The starting design is a 116-residue nanobody set against a bacterial target, Immunity protein 74.

Target sequence: MKITGTSSYILIEVDNKVVKVQGELLVNGFAAYTDTMKNWEPPHEKEVIDSAMKQKIIQEALDYTKDFQFKIEFV

Starting nanobody: EVQLVESGGGLVQPGRSLTLSCAASGFAVSTLLMGWYRQAPGKQRELVAAIEGGIIFYADSVKGRFTISRDNAKNSIYLQMNSLRPEDTALYYCAALDTTLNKQYWGQGTQVTVSS

This is the structural model for those sequences.
Amino acid sequence: MKITGTSSYILIEVDNKVVKVQGELLVNGFAAYTDTMKNWEPPHEKEVIDSAMKQKIIQEALDYTKDFQFKIEFV
Amino acid sequence: EVQLVESGGGLVQPGRSLTLSCAASGFAVSTLLMGWYRQAPGKQRELVAAIEGGIIFYADSVKGRFTISRDNAKNSIYLQMNSLRPEDTALYYCAALDTTLNKQYWGQGTQVTVSS
């Protein structure tokens, strides 16, 4: 799993598709605003991220980072 | 003993490129949050880029120009700096964060100077 970001957003790659999630960079992590997870990034931007897919993405990211120093909080 | 040793700094003209290297010893770079920080004279130290596993972060001012990478076999991290600008002039530090031990490890720094 790839997660890239800056001070204001992260890009989460799942199954060769990318979602941009707005948020805030923290000292040891990132606070991700889940209500900004609406559509995949190009070329998949016409595909909506429904509630089931949103929860899947969140759970995969939490599982991937569970033992990391860098913590992602989905709020 | 944990050590971080930076190299690759120098004097370059605007628009040129440099690659910084950080060789780590005393721990595996794959196990900690690794990063590059920089400090210009009279300014606070700022994060440039960070990496842990598949997580990569960049400061807004360098995104698209700089690339952090890690080589586990060489126990090193790198910073590829492209399209350098005078405002990138700073002392660049390699750092490692261990939140389990509440410790930060820092290298001595390598100077990057971008000037005509």

Residues are numbered sequentially along each chain, not by an antibody scheme. All structures here, and all judgments of whether binding rises or falls, are computed rather than measured.

The nanobody lays CDR2 along a target strand, with G54, I56 and Y58 forming backbone hydrogen bonds to the target's I3 and G5. Between them, I55 and F57 rest on a largely hydrophobic surface around target F70. The binder's L33, E52 and T99 meet the target loop running from F68 to F70, and its L97 touches target N28. Framework residues D60 and K63 reach the target's T6, S7 and Y9. Each variant is built on the best design so far, called the parent sequence.

The first variant, L33F+G54Y, is flagged for a steep drop in predicted affinity. In the parent, L33 lies against target Q69 and F70, while G54 bonds through its backbone to target I3 and Y64. Both substitutions add bulk, so crowding is plausible, but the variant cannot be placed reliably and neither change can be singled out.

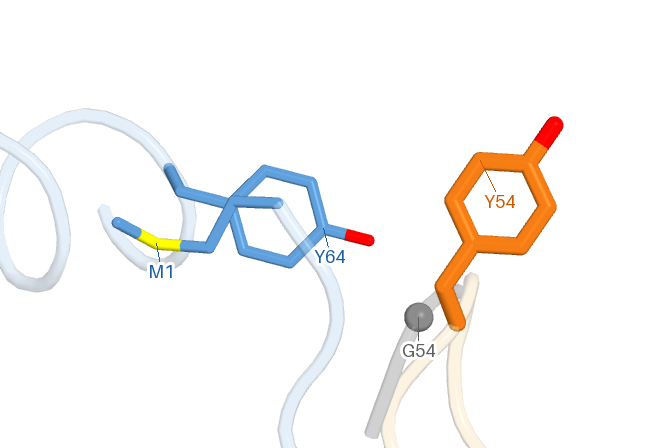
G54Y near target M1 and Y64, with the old side chain in gray, the new one in orange and target residues in blue. Only one of the repeated predictions is pictured each time, with dashes for its possible hydrogen bonds; the discussion ignores those that don't recur across predictions.

Relative to the parent sequence, Y58F strengthens the predicted association and is carried forward. Removing the hydroxyl leaves the backbone bond to target G5 intact, and the binder's D60 gains a hydrogen bond to the backbone of target S7. The benefit may be indirect, since the contacts at position 58 itself are unchanged.

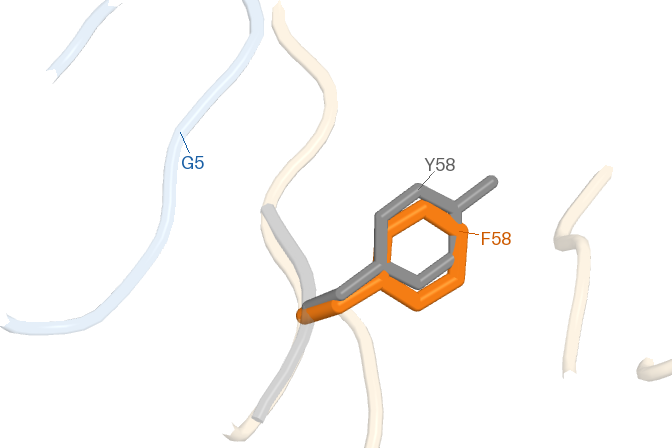
Y58F beside target G5.

Where L97F is made in CDR3, modelled affinity slips. The leucine rests against target N28, whereas the phenylalanine gives that up and makes a backbone hydrogen bond to target Q69. The binder's I55 also picks up target T65, but these gains apparently do not make up for the leucine's fit.

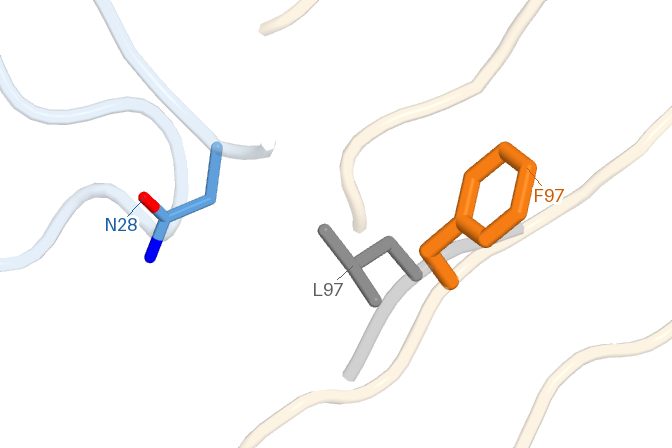
L97F beside target N28.

For E52Y, in CDR2, the affinity prediction points sharply down. The glutamate lies against target F68 and Q69 and hydrogen bonds to the backbone of Q69 and F70. A carboxylate is well suited to accepting bonds from a loop's backbone amides. Tyrosine probably cannot reproduce that arrangement, though there is no dependable model of this complex to inspect.

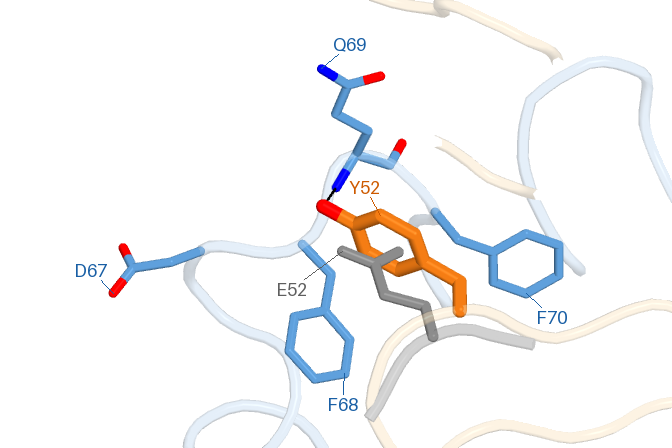
E52Y with target D67, F68, Q69 and F70.

Compared with the parent, G54P greatly weakens the computed association. Proline touches target Y64 and F68, but glycine's backbone bonds to target I3 and Y64 disappear, and the binder's L33 and I55 lose packing too. With no amide hydrogen and a ring that restricts its backbone, proline is likely a poor match for this strand pairing.

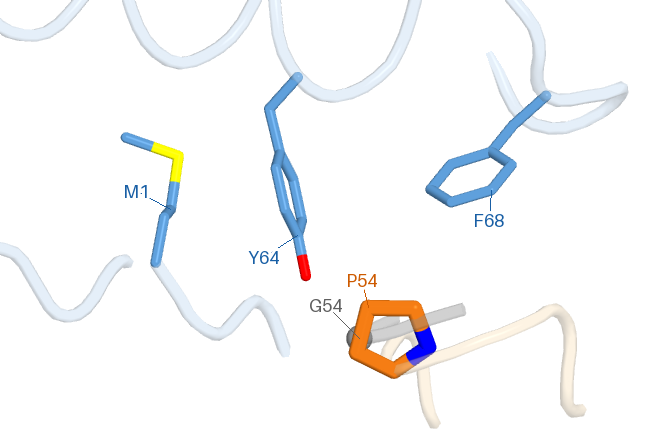
G54P with target M1, Y64 and F68.

With I55M+D98Y, predicted affinity falls a long way. Methionine meets the same target residues as isoleucine (I3, F68 and F70), and position 98 in CDR3 only grazes target Q69 before and after. The binder's T99 and T100 gain hydrogen bonds to Q69, while its G54 loses the backbone bond to target I3. That break in the pairing may be the cost, but either substitution could be responsible.

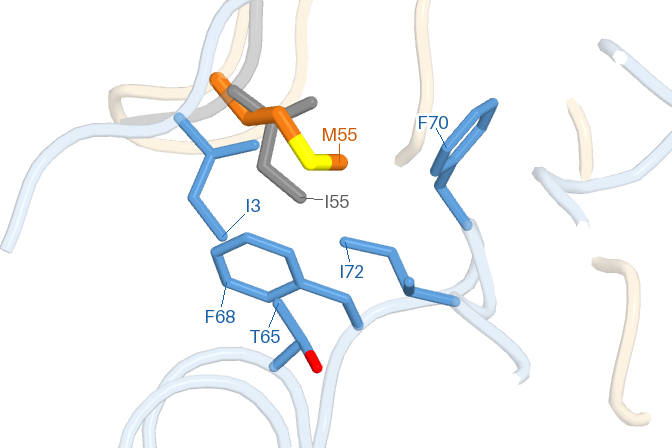
I55M among target I3, T65, F68, F70 and I72.

The computed verdict on L33S+D98Y is much weaker binding. The small, polar serine hardly reaches target Q69 and F70, which leucine covers. Y98 now leans on Q69 and the binder's T99 bonds to that residue's backbone, but I55 loses target I3. Lost hydrophobic packing is a reasonable explanation, although D98Y could share the blame.

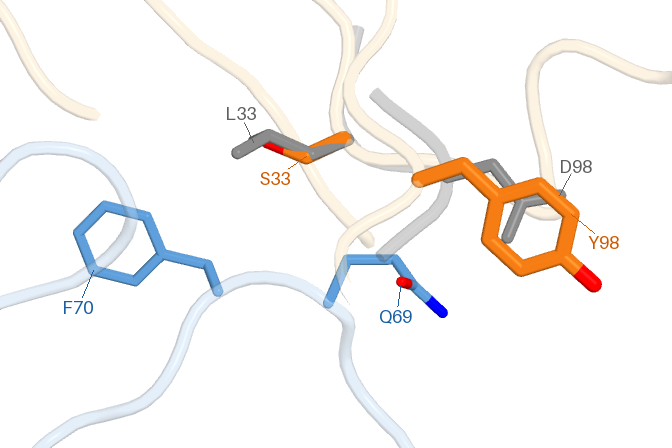
L33S+D98Y with target Q69 and F70.

Against the parent sequence, F58W loosens the predicted association. Tryptophan keeps the backbone bond to target G5, and adds packing against T4 and a backbone bond to T6. Elsewhere, the binder's I55, D60 and K63 lose contacts with target I3, S7 and T6, respectively. The larger ring seems to be accommodated at its neighbors' expense.

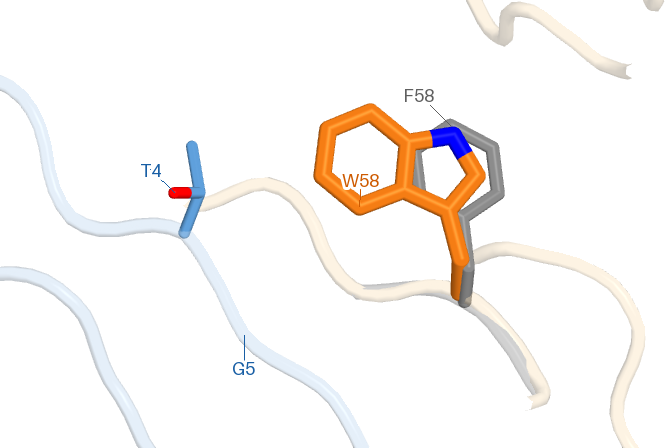
F58W beside target T4 and G5.

When G54Y is made alone, expected affinity plunges. The backbone bonds to target I3 and Y64 survive, and the new ring even packs against Y64, so the contacts do not explain the loss. One possibility is that this part of CDR2 needs a backbone shape that glycine adopts easily and other residues reach only with strain.

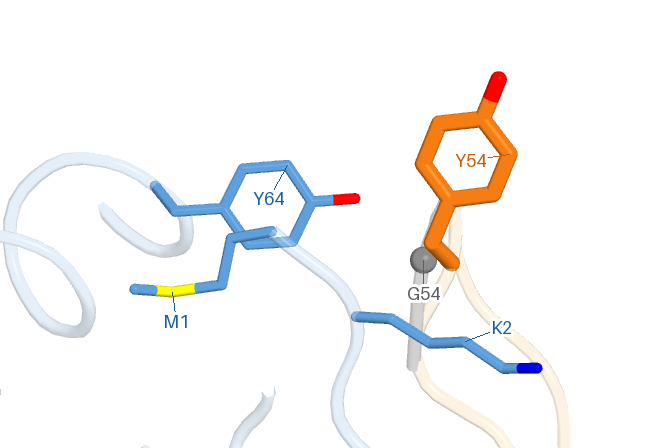
G54Y with target M1, K2 and Y64.

F58N registers as a drop in predicted affinity. Asparagine preserves the backbone bond to target G5, but the binder's D60 loses its bond to the backbone of target S7. Tyrosine and tryptophan at position 58 also lack that bond, which suggests that phenylalanine helps seat the adjoining framework.

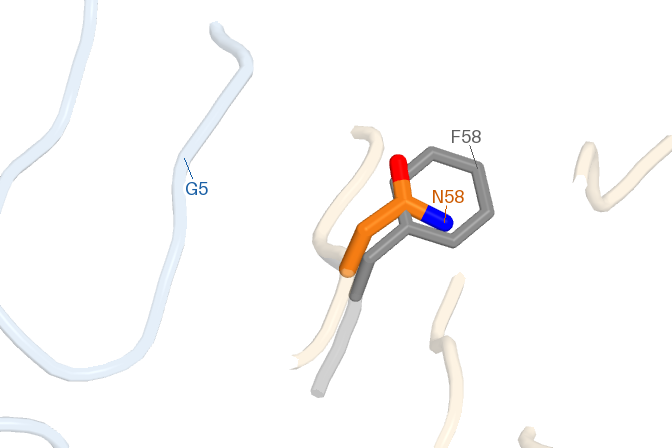
F58N beside target G5.

Relative to the parent, G53R+F57V leaves the modelled association far weaker. In CDR2, arginine replaces a glycine at the fringe of the interface, forming a salt bridge with target D67 and resting on F68. Valine keeps only target T6 and F70 from a phenylalanine footprint that also spans G5, I10, L25 and F30. The binder's D60 again loses the backbone of target S7. Valine may be too small here, though the arginine could carry its own penalty.

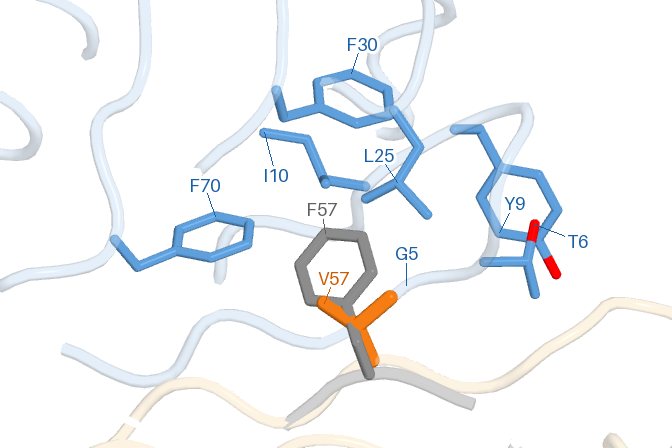
F57V among target G5, T6, I10, L25, F30 and F70.

Where G54F+T100L is introduced, computed affinity drops steeply. Phenylalanine retains glycine's backbone bonds and adds packing against target K2 and Y64, while position 100 in CDR3 still only brushes target Q69. The bond from binder D60 to the target S7 backbone is lost. The substitutions are not separated, but the result resembles that of G54Y.

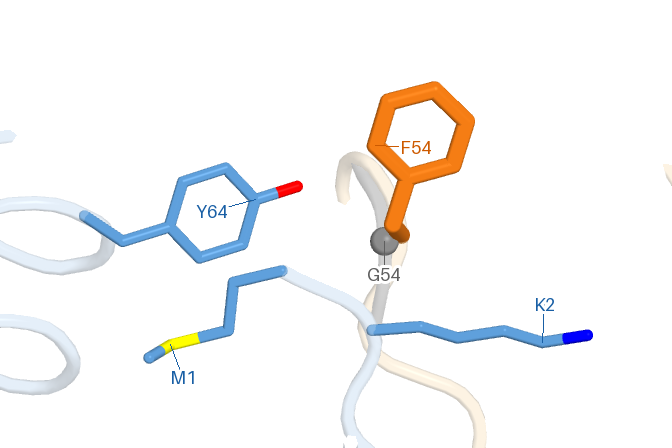
G54F with target M1, K2 and Y64.

The prediction for I55E is a large loss of affinity. The isoleucine nestles among target I3, F68 and F70, and with glutamate no trustworthy binding arrangement emerges. Burying a charge among nonpolar side chains means stripping away its water with little in return, which is the likely problem.

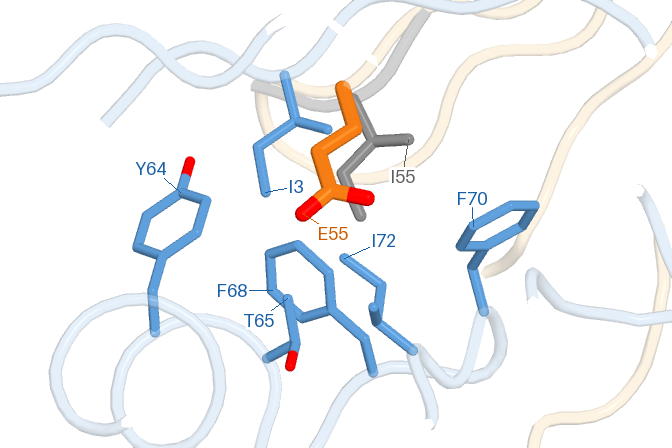
I55E laid onto the parent's pose, among target I3, Y64, F68 and F70.

Compared with the parent sequence, F57I+T99V tightens the predicted association, and both substitutions are kept. Isoleucine holds on to target G5, T6, L25 and F70 while letting go of I10 and F30. In CDR3, valine loses threonine's side-chain hydrogen bond to target Q69 but retains the packing and the backbone bond. Binder D60 also loses the target S7 backbone, so that bond is evidently dispensable. The contacts offer no clear reason for the gain, and neither substitution can claim it alone.

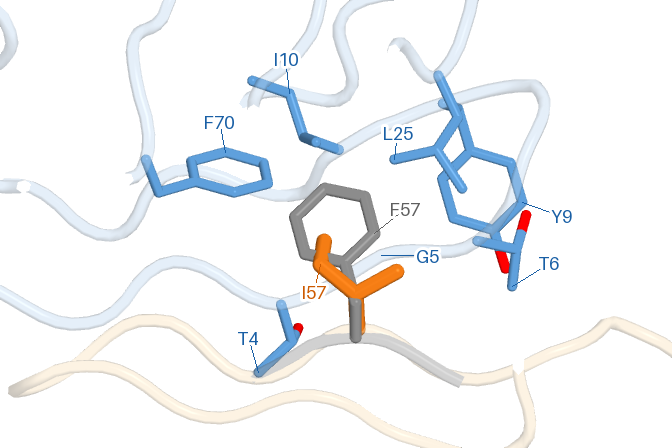
F57I among target G5, T6, I10, L25 and F70.

With I56T, modelled affinity climbs, and this variant becomes the parent sequence. The backbone bonds to target I3 and G5 remain, and the new hydroxyl hydrogen bonds to T4 between them. The binder's F58 now packs against T4 as well. Threonine probably suits this spot because it keeps the beta-branched shape that strands favor while offering a polar partner to the target's threonine.

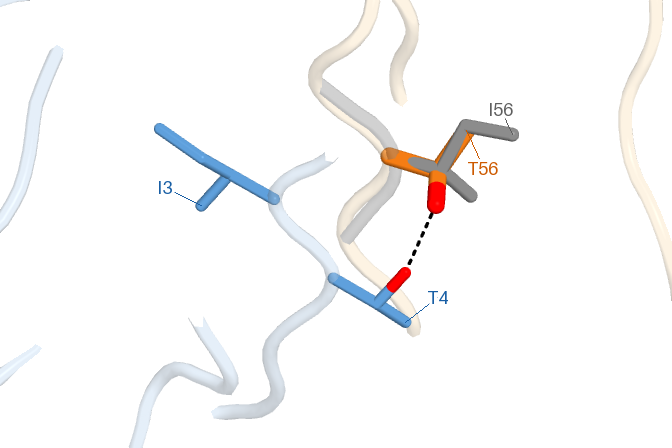
I56T beside target I3 and T4.

L33I+G54S is flagged for lower predicted affinity. Isoleucine keeps target Q69 and F70 and adds N28. Serine preserves glycine's backbone bonds and adds hydrogen bonds to target Y64 and the backbone of M1. In CDR1, T31 gains a backbone bond to target Q69 as L32 loses its packing there. The extra contacts do not account for a decline, which would fit a preference for glycine at 54 without proving it.

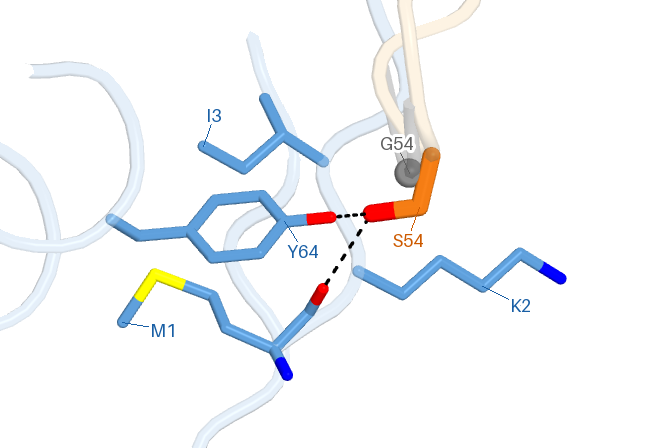
G54S with target M1, K2, I3 and Y64.

Relative to the parent, T56I+F58Y weakens the computed association. Restoring these starting residues leaves the backbone pairing intact, but removes both the hydrogen bond and the ring packing at target T4. A new contact between binder I57 and target T6 does not compensate, supporting the idea that engaging T4 is useful.

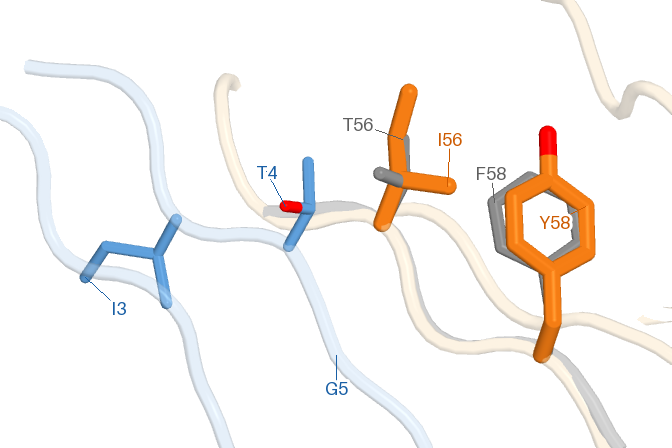
T56I+F58Y along target I3, T4 and G5.

Where E52I is made, predicted affinity falls sharply. Isoleucine sits against target F68, Q69 and F70, but its side chain cannot hydrogen bond to their backbone. Contacts shift elsewhere too: the binder's I57 and K63 gain packing, while L32, L33 and D60 each lose an interaction. Together with E52Y, this suggests that the loop needs glutamate's polar bonds more than additional hydrophobic surface.

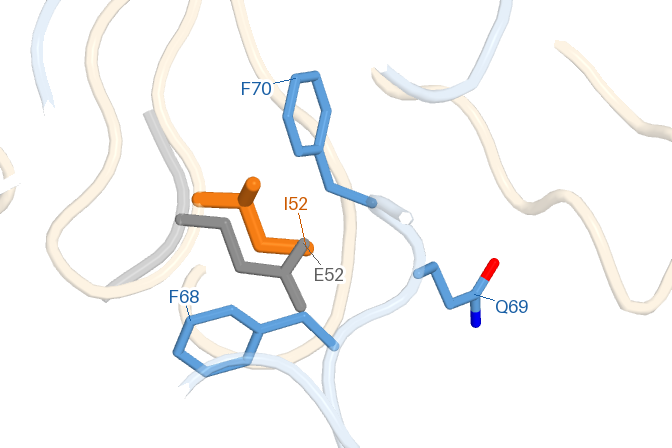
E52I with target F68, Q69 and F70.

The best design overall carries I56T+F57I+Y58F+T99V. It is predicted to bind far better than the starting nanobody, and its interface is modelled with confidence.

Final sequence: EVQLVESGGGLVQPGRSLTLSCAASGFAVSTLLMGWYRQAPGKQRELVAAIEGGITIFADSVKGRFTISRDNAKNSIYLQMNSLRPEDTALYYCAALDVTLNKQYWGQGTQVTVSS

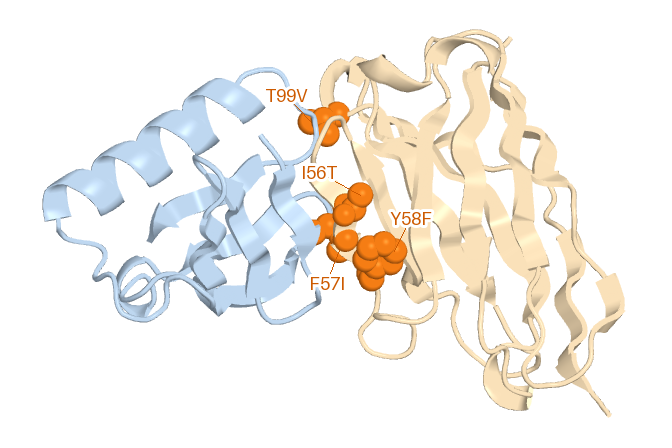
The final complex, with the target in pale blue, the binder in pale orange and side chains that differ from the start as orange spheres.

For this target, the predictions favor a CDR2 that pairs its backbone with the target strand from I3 to G5. Along that stretch of the binder, they prefer glycine at 54, isoleucine at 55 against the hydrophobic patch, and threonine at 56 and phenylalanine at 58 beside target T4. Isoleucine at 57, facing target L25 and F70, does well in combination with valine at 99 against target Q69. The target's F68 to F70 loop is best served by glutamate at 52 bonding to its backbone, with leucine retained at 33, while leucine at 97 covers target N28.

The same predictions argue against proline or an aromatic ring at 54, a negative charge at 55, losing the carboxylate at 52, tryptophan or a more polar residue at 58, and phenylalanine at 97. Added contacts alone are a poor guide here, and the computed gains all come from modest side-chain changes that leave the backbone pairing in place.